A tyrosine on a strand of the Host cell division inhibitor Icd-like protein, from Gammaproteobacteria, lay at the centre of the site targeted by this antibody Fv. Around it were further strand residues and a helix carrying acidic side chains. All structures and binding effects here were predicted by computation, not measured.

Target sequence: MREQPPTRHRPTLYLVYATPLADGRTVKDTVAARDEDEAYQKARELYPRDRFAVTVYLQSADDD

Starting design: VH: QVQLKESGPGLVAPSQSLSITCTVSGFSLDDNVVHWVRQPPGKGLEWLGMMLDEDSKSYNSALKSRLSISKDNSKSQVFLKMNSLQTDDTAMYYCASNPLGLRYIIFYWGQGTSVTVSS VL: DIVMTQSPSSLAMSVGQKVTMNCKSSQSLLRRYDGNNALAWYQQKPGQSPKLLIYFASTRASGVPDRFIGSGSGTDFTLTISSVEAEDLADYFCQQNYRVPLTFGGGTKVEIK

Computed backbone of the complex, before any changes:
Amino acid sequence: MREQPPTRHRPTLYLVYATPLADGRTVKDTVAARDEDEAYQKARELYPRDRFAVTVYLQSADDD
Amino acid sequence: QVQLKESGPGLVAPSQSLSITCTVSGFSLDDNVVHWVRQPPGKGLEWLGMMLDEDSKSYNSALKSRLSISKDNSKSQVFLKMNSLQTDDTAMYYCASNPLGLRYIIFYWGQGTSVTVSS
Amino acid sequence: DIVMTQSPSSLAMSVGQKVTMNCKSSQSLLRRYDGNNALAWYQQKPGQSPKLLIYFASTRASGVPDRFIGSGSGTDFTLTISSVEAEDLADYFCQQNYRVPLTFGGGTKVEIK
């Protein structure tokens, strides 16, 4: 049995920028997701709407 | 009073490289993404790429092998490099700003710098 | 890539007339997580760089006159100038900002008779 090639496609990574609604510094984080809707949902689990403004950005999809 | 200003070479010989500097003021590169867009004479707009940080760059896939974007936060500058220029790379080159809170929405554009690729 | 198609390619109107131009995307631009359409409109006057008019399909950017009205959802979008003025002579581009690569429509050239 042979190992798979090291060039196998990685999960898509999304950058998360979370800014406290109360005065504070923007926090940068990363989540893996199939698409942007999933990335945002995962980000909201970490950064609740009542405490943070959240934006997500695609990180690595075009590197392939 | 957000401002972006491009500075480039004007004229480039075919097969050579293009380097353009975008100098920004009125906003922080920590809170904004800078995009690069070009426009051939009399034609539409083509997105070239963007940079969030060194590990978070995205390029137009058709041009990716020829493009590199970098920045220097301490100088408030973003740099575009494009290799192997040909005559159809002749265009106005713009840098433009995108506030991080408004994903991929470009609010402010520089004045543009004209690049002509000719022998 | 998401293809953006604009129509008409050009039009000419007299001052005071209503201008309507259309933009169609090859995929839905509606973001389910916030209910916003990832569609922007830009104005480019002769010899100038583009200027943001509308984002989220219908939200006017600061300082943009009320006569500029963006509408539509999903794949079909419209920019309306309710009463065109001489200063509105420009090319108008739509752009999807749903995902990279960001793509623009081919533009609508508005001329004033």
């Amino acid at each position: 049995m042979r190992e798979q090639p090291p060039t196998r496609h990685r999960p898509t990574l999304y950058l998360v920028y979370a800014t406290p609604l109360a005065d504070g510094r923007t926090v940068k984080d990363t989540v893996a997701a199939r698409d942007e809707d999933e990335a945002y949902q995962k980000a909201r689990e970490l950064y609740p709407r009542d405490r943070f403004a959240v934006t997500v950005y695609l990180q690595s999809a075009d590197d392939d | 009073q957000v401002q972006l200003k491009e500075s480039g070479p004007g004229l480039v010989a075919p097969s050579q490289s293009l380097s353009i500097t975008c100098t920004v003021s009125g906003f922080s590169l920590d809170d904004n993404v800078v995009h690069w867009v070009r426009q051939p004479p009399g034609k539409g707009l083509e997105w070239l790429g963007m940079m969030l940080d060194e590990d978070s760059k995205s390029y137009n896939s058709a041009l990716k092998s020829r493009l590199s974007i970098s920045k220097d936060n301490s100088k408030s500058q973003v740099f575009l490099k494009m290799n192997s220029l040909q005559t159809d790379d002749t265009a106005m080159y713009y840098c433009a700003s995108n506030p991080l809170g408004l994903r991929y929405i470009i609010f402010y554009w520089g004045q543009g710098t004209s690049v002509t690729v000719s022998s | 890539d998401i293809v953006m198609t604009q129509s008409p390619s050009s039009l000419a109107m007299s001052v005071g007339q209503k201008v309507t131009m259309n933009c169609k995307s090859s995929q839905s631009l509606l973001r389910r997580y916030d209910g916003n359409n990832a569609l922007a409109w830009y104005q480019q006057k002769p010899g100038q760089s583009p200027k943001l008019l509308i984002y989220f399909a219908s939200t006017r950017a600061s300082g943009v006159p009320d006569r500029f009205i963006g509408s539509g959802s999903g794949t079909d979008f419209t920019l309306t100038i309710s009463s065109v003025e001489a200063e509105d002579l420009a090319d108008y581009f739509c752009q999807q900002n749903y995902r990279v690569p960001l793509t623009f429509g081919g533009g609508t050239k508005v001329e004033i008779k």

Binder residues are marked HC (heavy chain) or LC (light chain), and unmarked residues belong to the target. Numbering is sequential along each chain.

At the start, that tyrosine, Y57, was surrounded by HC L52, HC L100, HC R103 and HC Y104. HC D53 formed a salt bridge with K28. On the helix, HC R103 and LC R31 paired with E36, and LC R32 with D37.

The model said HC S56G + HC S58R + LC R32K + LC Y33W left the interface about as strong as before. In CDR-H2, HC G56 gave up packing on L15 and Q59, while HC R58 reached the backbone of L58. In CDR-L1, LC K32 lost the salt bridge to D37, and the larger ring of LC W33 extended onto E36. Gains and losses may have cancelled, and the starting design was kept.

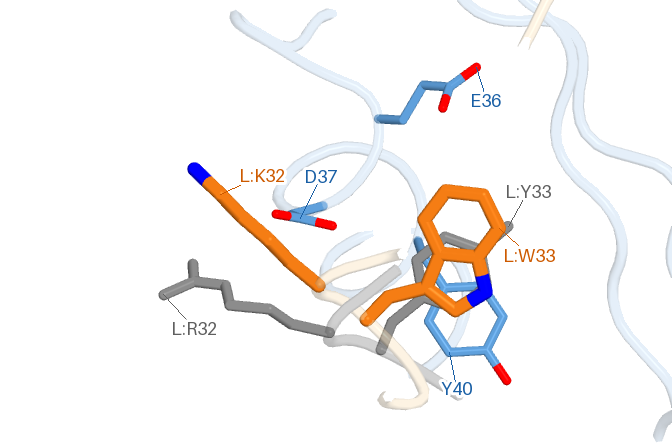
LC Y33W and LC R32K near E36, D37 and Y40, with old side chains gray, new ones orange and target residues blue. Dashes in these pictures mark polar contacts in a single prediction; the text counts only contacts that most of the models share.

Model output for HC L100V showed essentially unaltered binding. The CDR-H3 leucine had lain against Y17 and Y57 and hydrogen-bonded to Y57 through its backbone. The valine variant could not be placed reliably, so contacts offered no explanation, and it was not adopted.

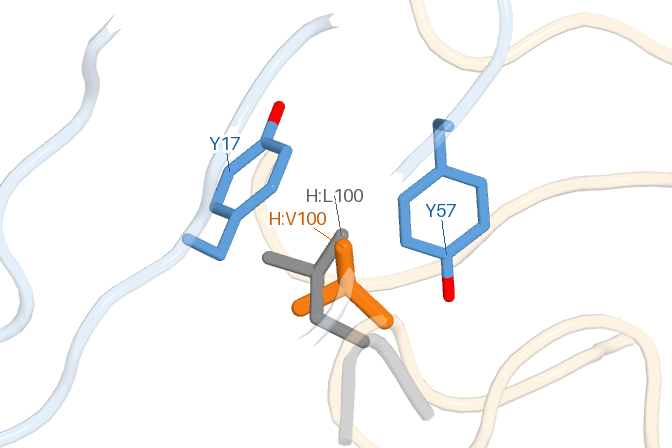
HC L100V beside Y17 and Y57.

The binder with HC L100I + LC R32Y + LC V100I was predicted to be comparable to the starting design. HC I100 stayed against both tyrosines and added a backbone hydrogen bond to T55. LC Y32 lost the arginine's hold on D37, and LC I100 made no lasting contact. None of these mutations was carried forward from this variant.

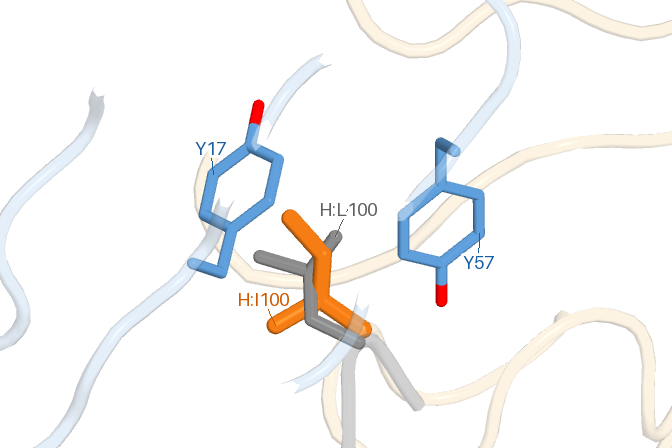
HC L100I beside Y17 and Y57.

The model said HC G101Q greatly strengthened the interface, making this the best design so far. The CDR-H3 glycine had only grazed T55 and Y57. Glutamine hydrogen-bonded to T19 and to the backbone of Y17, V54 and T55, and packed along A53, V54 and T55. Its amide, which can both donate and accept hydrogen bonds, probably satisfied exposed polar groups on these strands. CDR-H2 also gained contacts, including a salt bridge from HC D55 to K28.

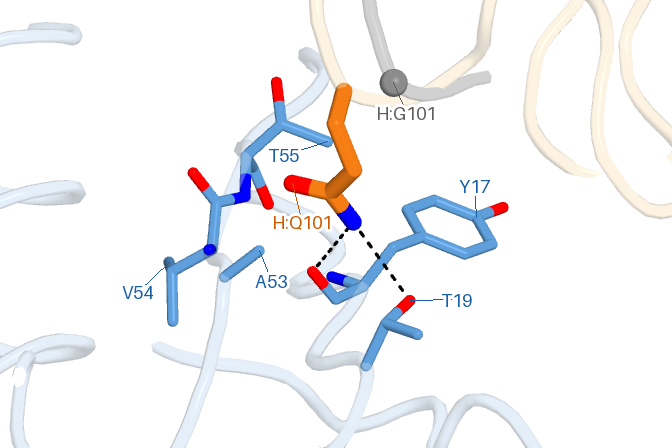
HC G101Q among Y17, T19, A53, V54 and T55.

Model output for HC V33K + HC D55L + HC Q101E + LC Y33L showed severely impaired binding, and the variant was dropped. The original residues had engaged Y57, K28, the strand backbone and the helix, respectively. No reliable structure emerged for their replacements. Placing charges beside Y57 and near backbone carbonyls could have been costly, but no single mutation could be blamed.

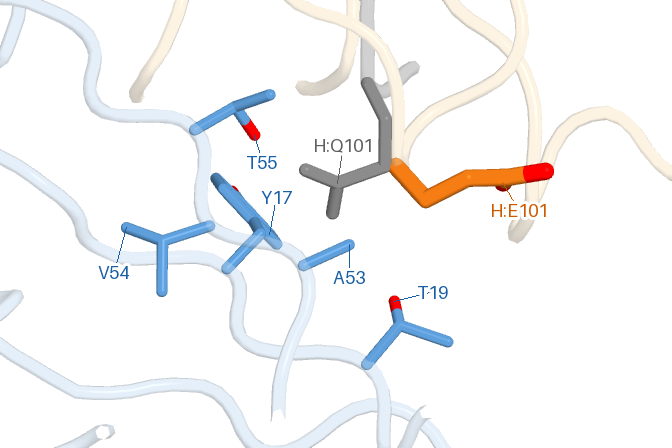
HC Q101E with Y17, T19, A53, V54 and T55.

The binder with HC L52T + HC Q101N + HC R103Q + LC Y33P was predicted to be on a par with the best design so far and did not replace it. The shorter HC N101 lost the glutamine's hydrogen bonds and merely rested on T19. HC Q103 kept the bond to the V56 backbone but lost the E36 salt bridge. The binder also shifted: HC T52 met Y57, LC P33 met Y40 and R44, and HC E54 paired with K28. This rearrangement may have offset the losses.

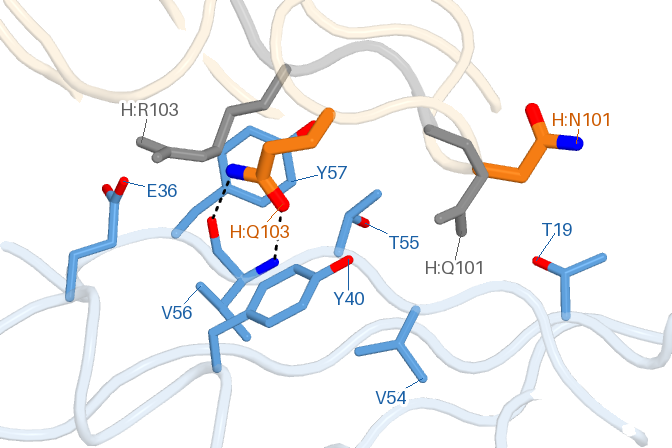
HC R103Q and HC Q101N with T19, E36, Y40 and V54 through Y57.

The model said HC S56N + HC I106L + LC R32S strengthened the interface, and all three mutations were carried forward. HC N56 traded the serine's hydrogen bonds with Y17 and S60 for packing on L15. LC S32 hydrogen-bonded to D37, which the arginine had by then only brushed, so a short hydroxyl may have fitted this spot better. HC position 106 had no steady contact before or after. The individual contributions were not separated.

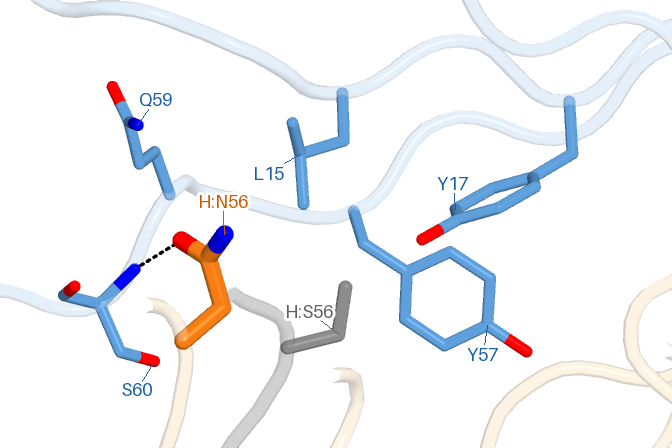
HC S56N near L15, Y17, Y57, Q59 and S60.

Model output for HC V33A showed little change in binding. The CDR-H1 valine had leaned on Y57, and alanine no longer reached it, suggesting that this contact was dispensable. The best design so far stayed as it was.

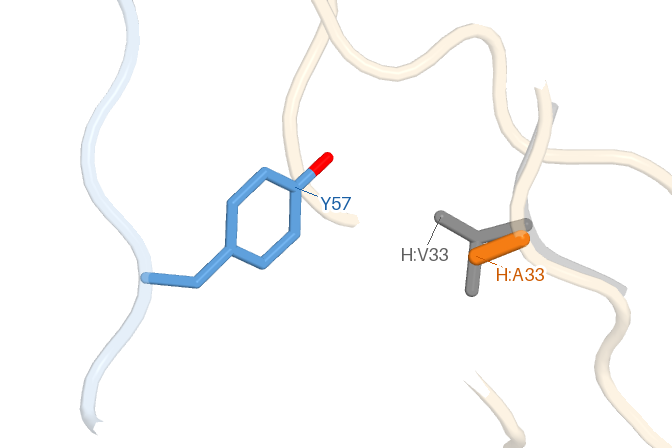
HC V33A next to Y57.

The binder with HC V33A + HC L100I was a stronger predicted hit and became the best design so far. HC A33 again lost touch with Y57, while HC I100 kept the leucine's packing on Y17 and Y57 and its backbone bond to Y57. Since the alanine alone had been neutral, the gain pointed to isoleucine, at least in this combination. Its branching near the backbone may have steadied the loop, but the contacts did not explain the difference, and the earlier variant containing it had shown no gain.

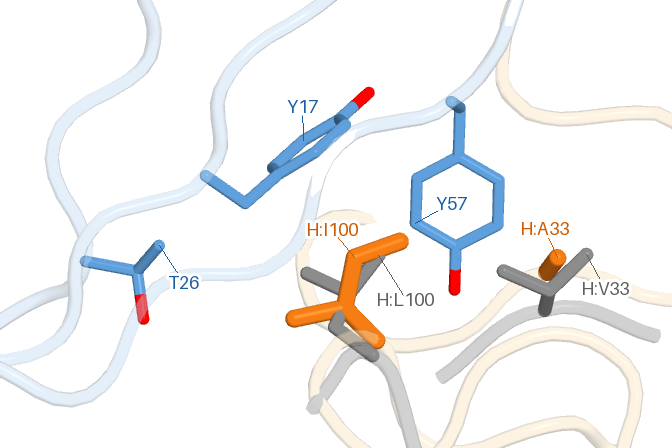
HC L100I and HC V33A with Y17, T26 and Y57.

The model said HC Q101L weakened the interface, so glutamine stayed. Leucine still touched T19 and kept the main-chain bond to T55, but it lost the amide's hydrogen bonds and the packing on A53 and V54. In this pose, a similarly sized nonpolar side chain apparently could not substitute for polar contacts with the strands.

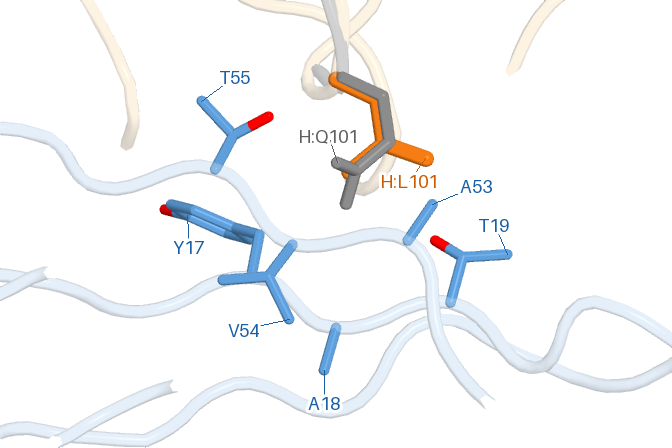
HC Q101L with Y17 through T19 and A53 through T55.

Model output for HC D31P + HC I100L + HC Y104E showed sharply impaired binding, and the mutations were discarded. HC P31 settled against T26. HC L100 lay on Y17 and T26, without the isoleucine's contact with Y57. HC E104 scarcely reached Y57, where the tyrosine had packed, and HC N98 lost its hydrogen bond to that residue. Uncovering Y57 and exchanging a neighbouring ring for a charge was a plausible cause, though no mutation was isolated.

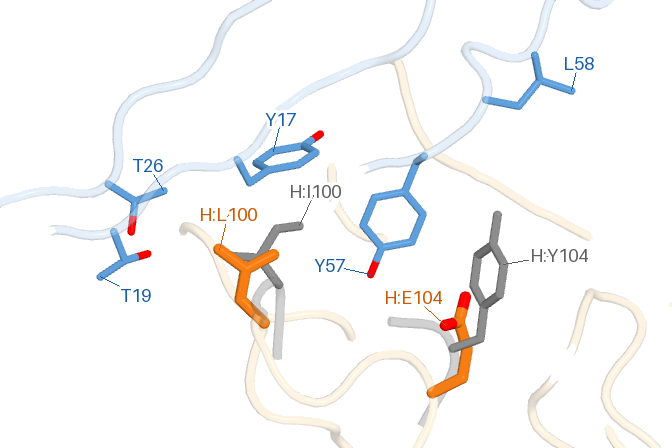
HC I100L and HC Y104E with Y17, T19, T26, Y57 and L58.

The binder with HC D55E + HC I100V + LC Y33R was a weaker predicted hit than the best design so far and was set aside. It gained salt bridges, from HC E55 to K28 and from LC R33 to E36 and D37. However, the smaller HC V100 no longer packed on Y57, HC L52 and HC N98 also lost contacts there, and LC S32 lost its bond to D37. Surface salt bridges compete with water and may not have repaid the looser fit around Y57.

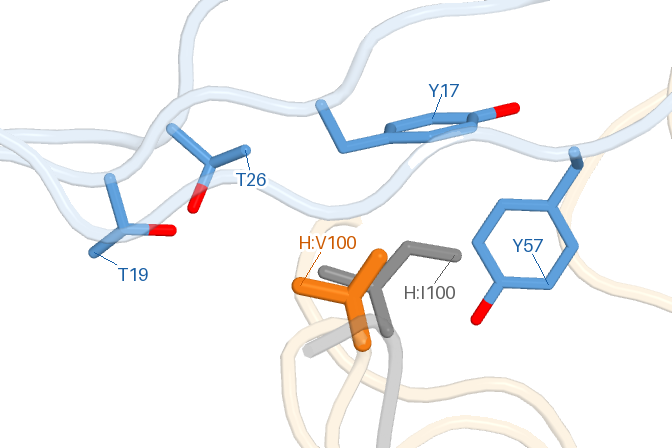
HC I100V with Y17, T19, T26 and Y57.

The model said HC V34I + HC S58Y + LC A38L + LC N97T strengthened the interface, and this variant became the best design so far. Of the new residues, only HC Y58 steadily touched the target. Where serine had made no lasting contact, it packed on Q59 and S60 and hydrogen-bonded to the backbone of L58 and S60. A long aromatic side chain with a polar tip seemed to suit the end of this strand, although the other mutations may have helped indirectly.

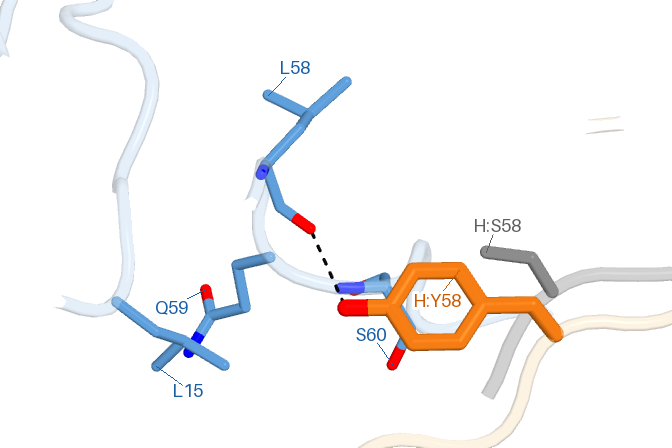
HC S58Y near L15, L58, Q59 and S60 of the target.

Model output for HC N98K showed greatly impaired binding, so asparagine was retained. Both residues hydrogen-bonded to Y57 from CDR-H3. With lysine, however, HC L52 came away from L15 and Y17, and HC D53 lost its bond to Y17. The longer, charged side chain probably fitted poorly and disturbed CDR-H2.

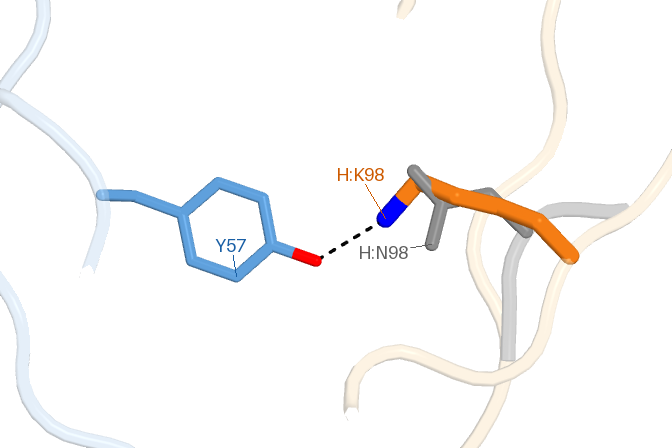
HC N98K next to Y57.

The binder with HC L52Y + HC Q101A + LC S32K was predicted to be a far weaker hit than the best design so far and was not kept. HC Y52 touched Y17 but lost L15 and Y57. HC A101 retained only its backbone bond to T55, and LC K32 lost the serine's hydrogen bond to D37 despite its complementary charge. The binder moved on the target, and any of these losses could have contributed.

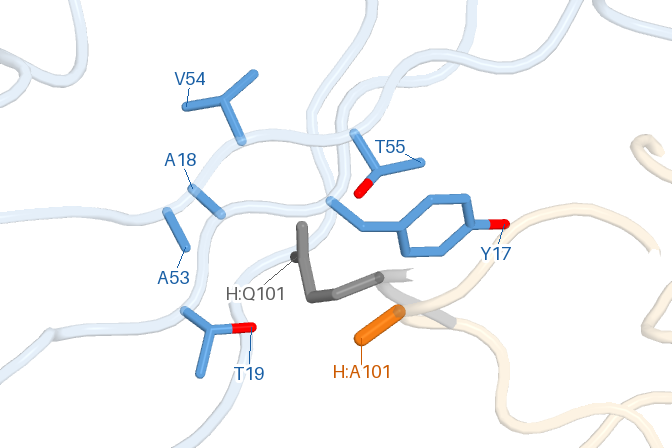
HC Q101A with Y17 through T19 and A53 through T55.

The best design overall carried HC V33A + HC V34I + HC S56N + HC S58Y + HC L100I + HC G101Q + HC I106L + LC R32S + LC A38L + LC N97T. It was predicted to bind far better than the start, and its interface was modelled with confidence.

Final design: VH: QVQLKESGPGLVAPSQSLSITCTVSGFSLDDNAIHWVRQPPGKGLEWLGMMLDEDNKYYNSALKSRLSISKDNSKSQVFLKMNSLQTDDTAMYYCASNPIQLRYILFYWGQGTSVTVSS VL: DIVMTQSPSSLAMSVGQKVTMNCKSSQSLLRSYDGNNLLAWYQQKPGQSPKLLIYFASTRASGVPDRFIGSGSGTDFTLTISSVEAEDLADYFCQQTYRVPLTFGGGTKVEIK

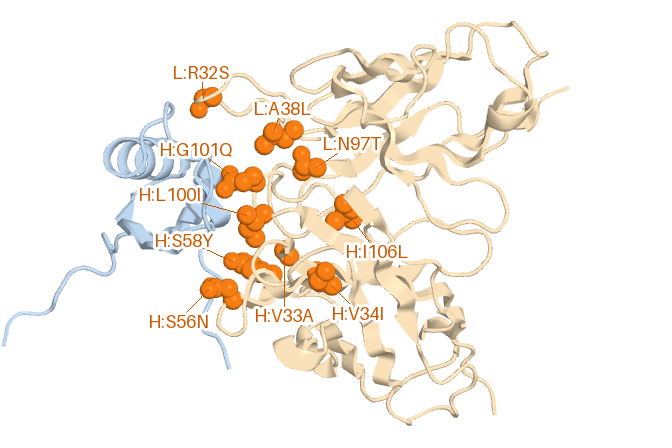
The whole final complex, with the target pale blue, the binder pale orange and side chains that differ from the start as orange spheres.

Taken together, the predictions favored a binder that enclosed Y57 and Y17 and hydrogen-bonded to the nearby strand backbone. The clearest preference was for glutamine at HC 101, with an amide long enough to reach T19 and the backbone from A53 to T55. Around Y57, the favored design had aliphatic HC L52 and HC I100, aromatic HC Y104 and small, neutral HC N98. With less direct evidence, the predictions also favored HC N56 and HC Y58 toward S60, and a small hydrogen-bond donor at LC 32 facing D37. HC D53 and HC R103 supplied salt bridges to K28 and E36, while LC Y33 lay on the helix.

The predictions disfavored lysine at HC 98, glycine or leucine at HC 101, and combinations that put glutamate or alanine at HC 101 or glutamate at HC 104. Extra peripheral salt bridges did not rescue predicted binding when CDR-H3 packing on Y57 was reduced.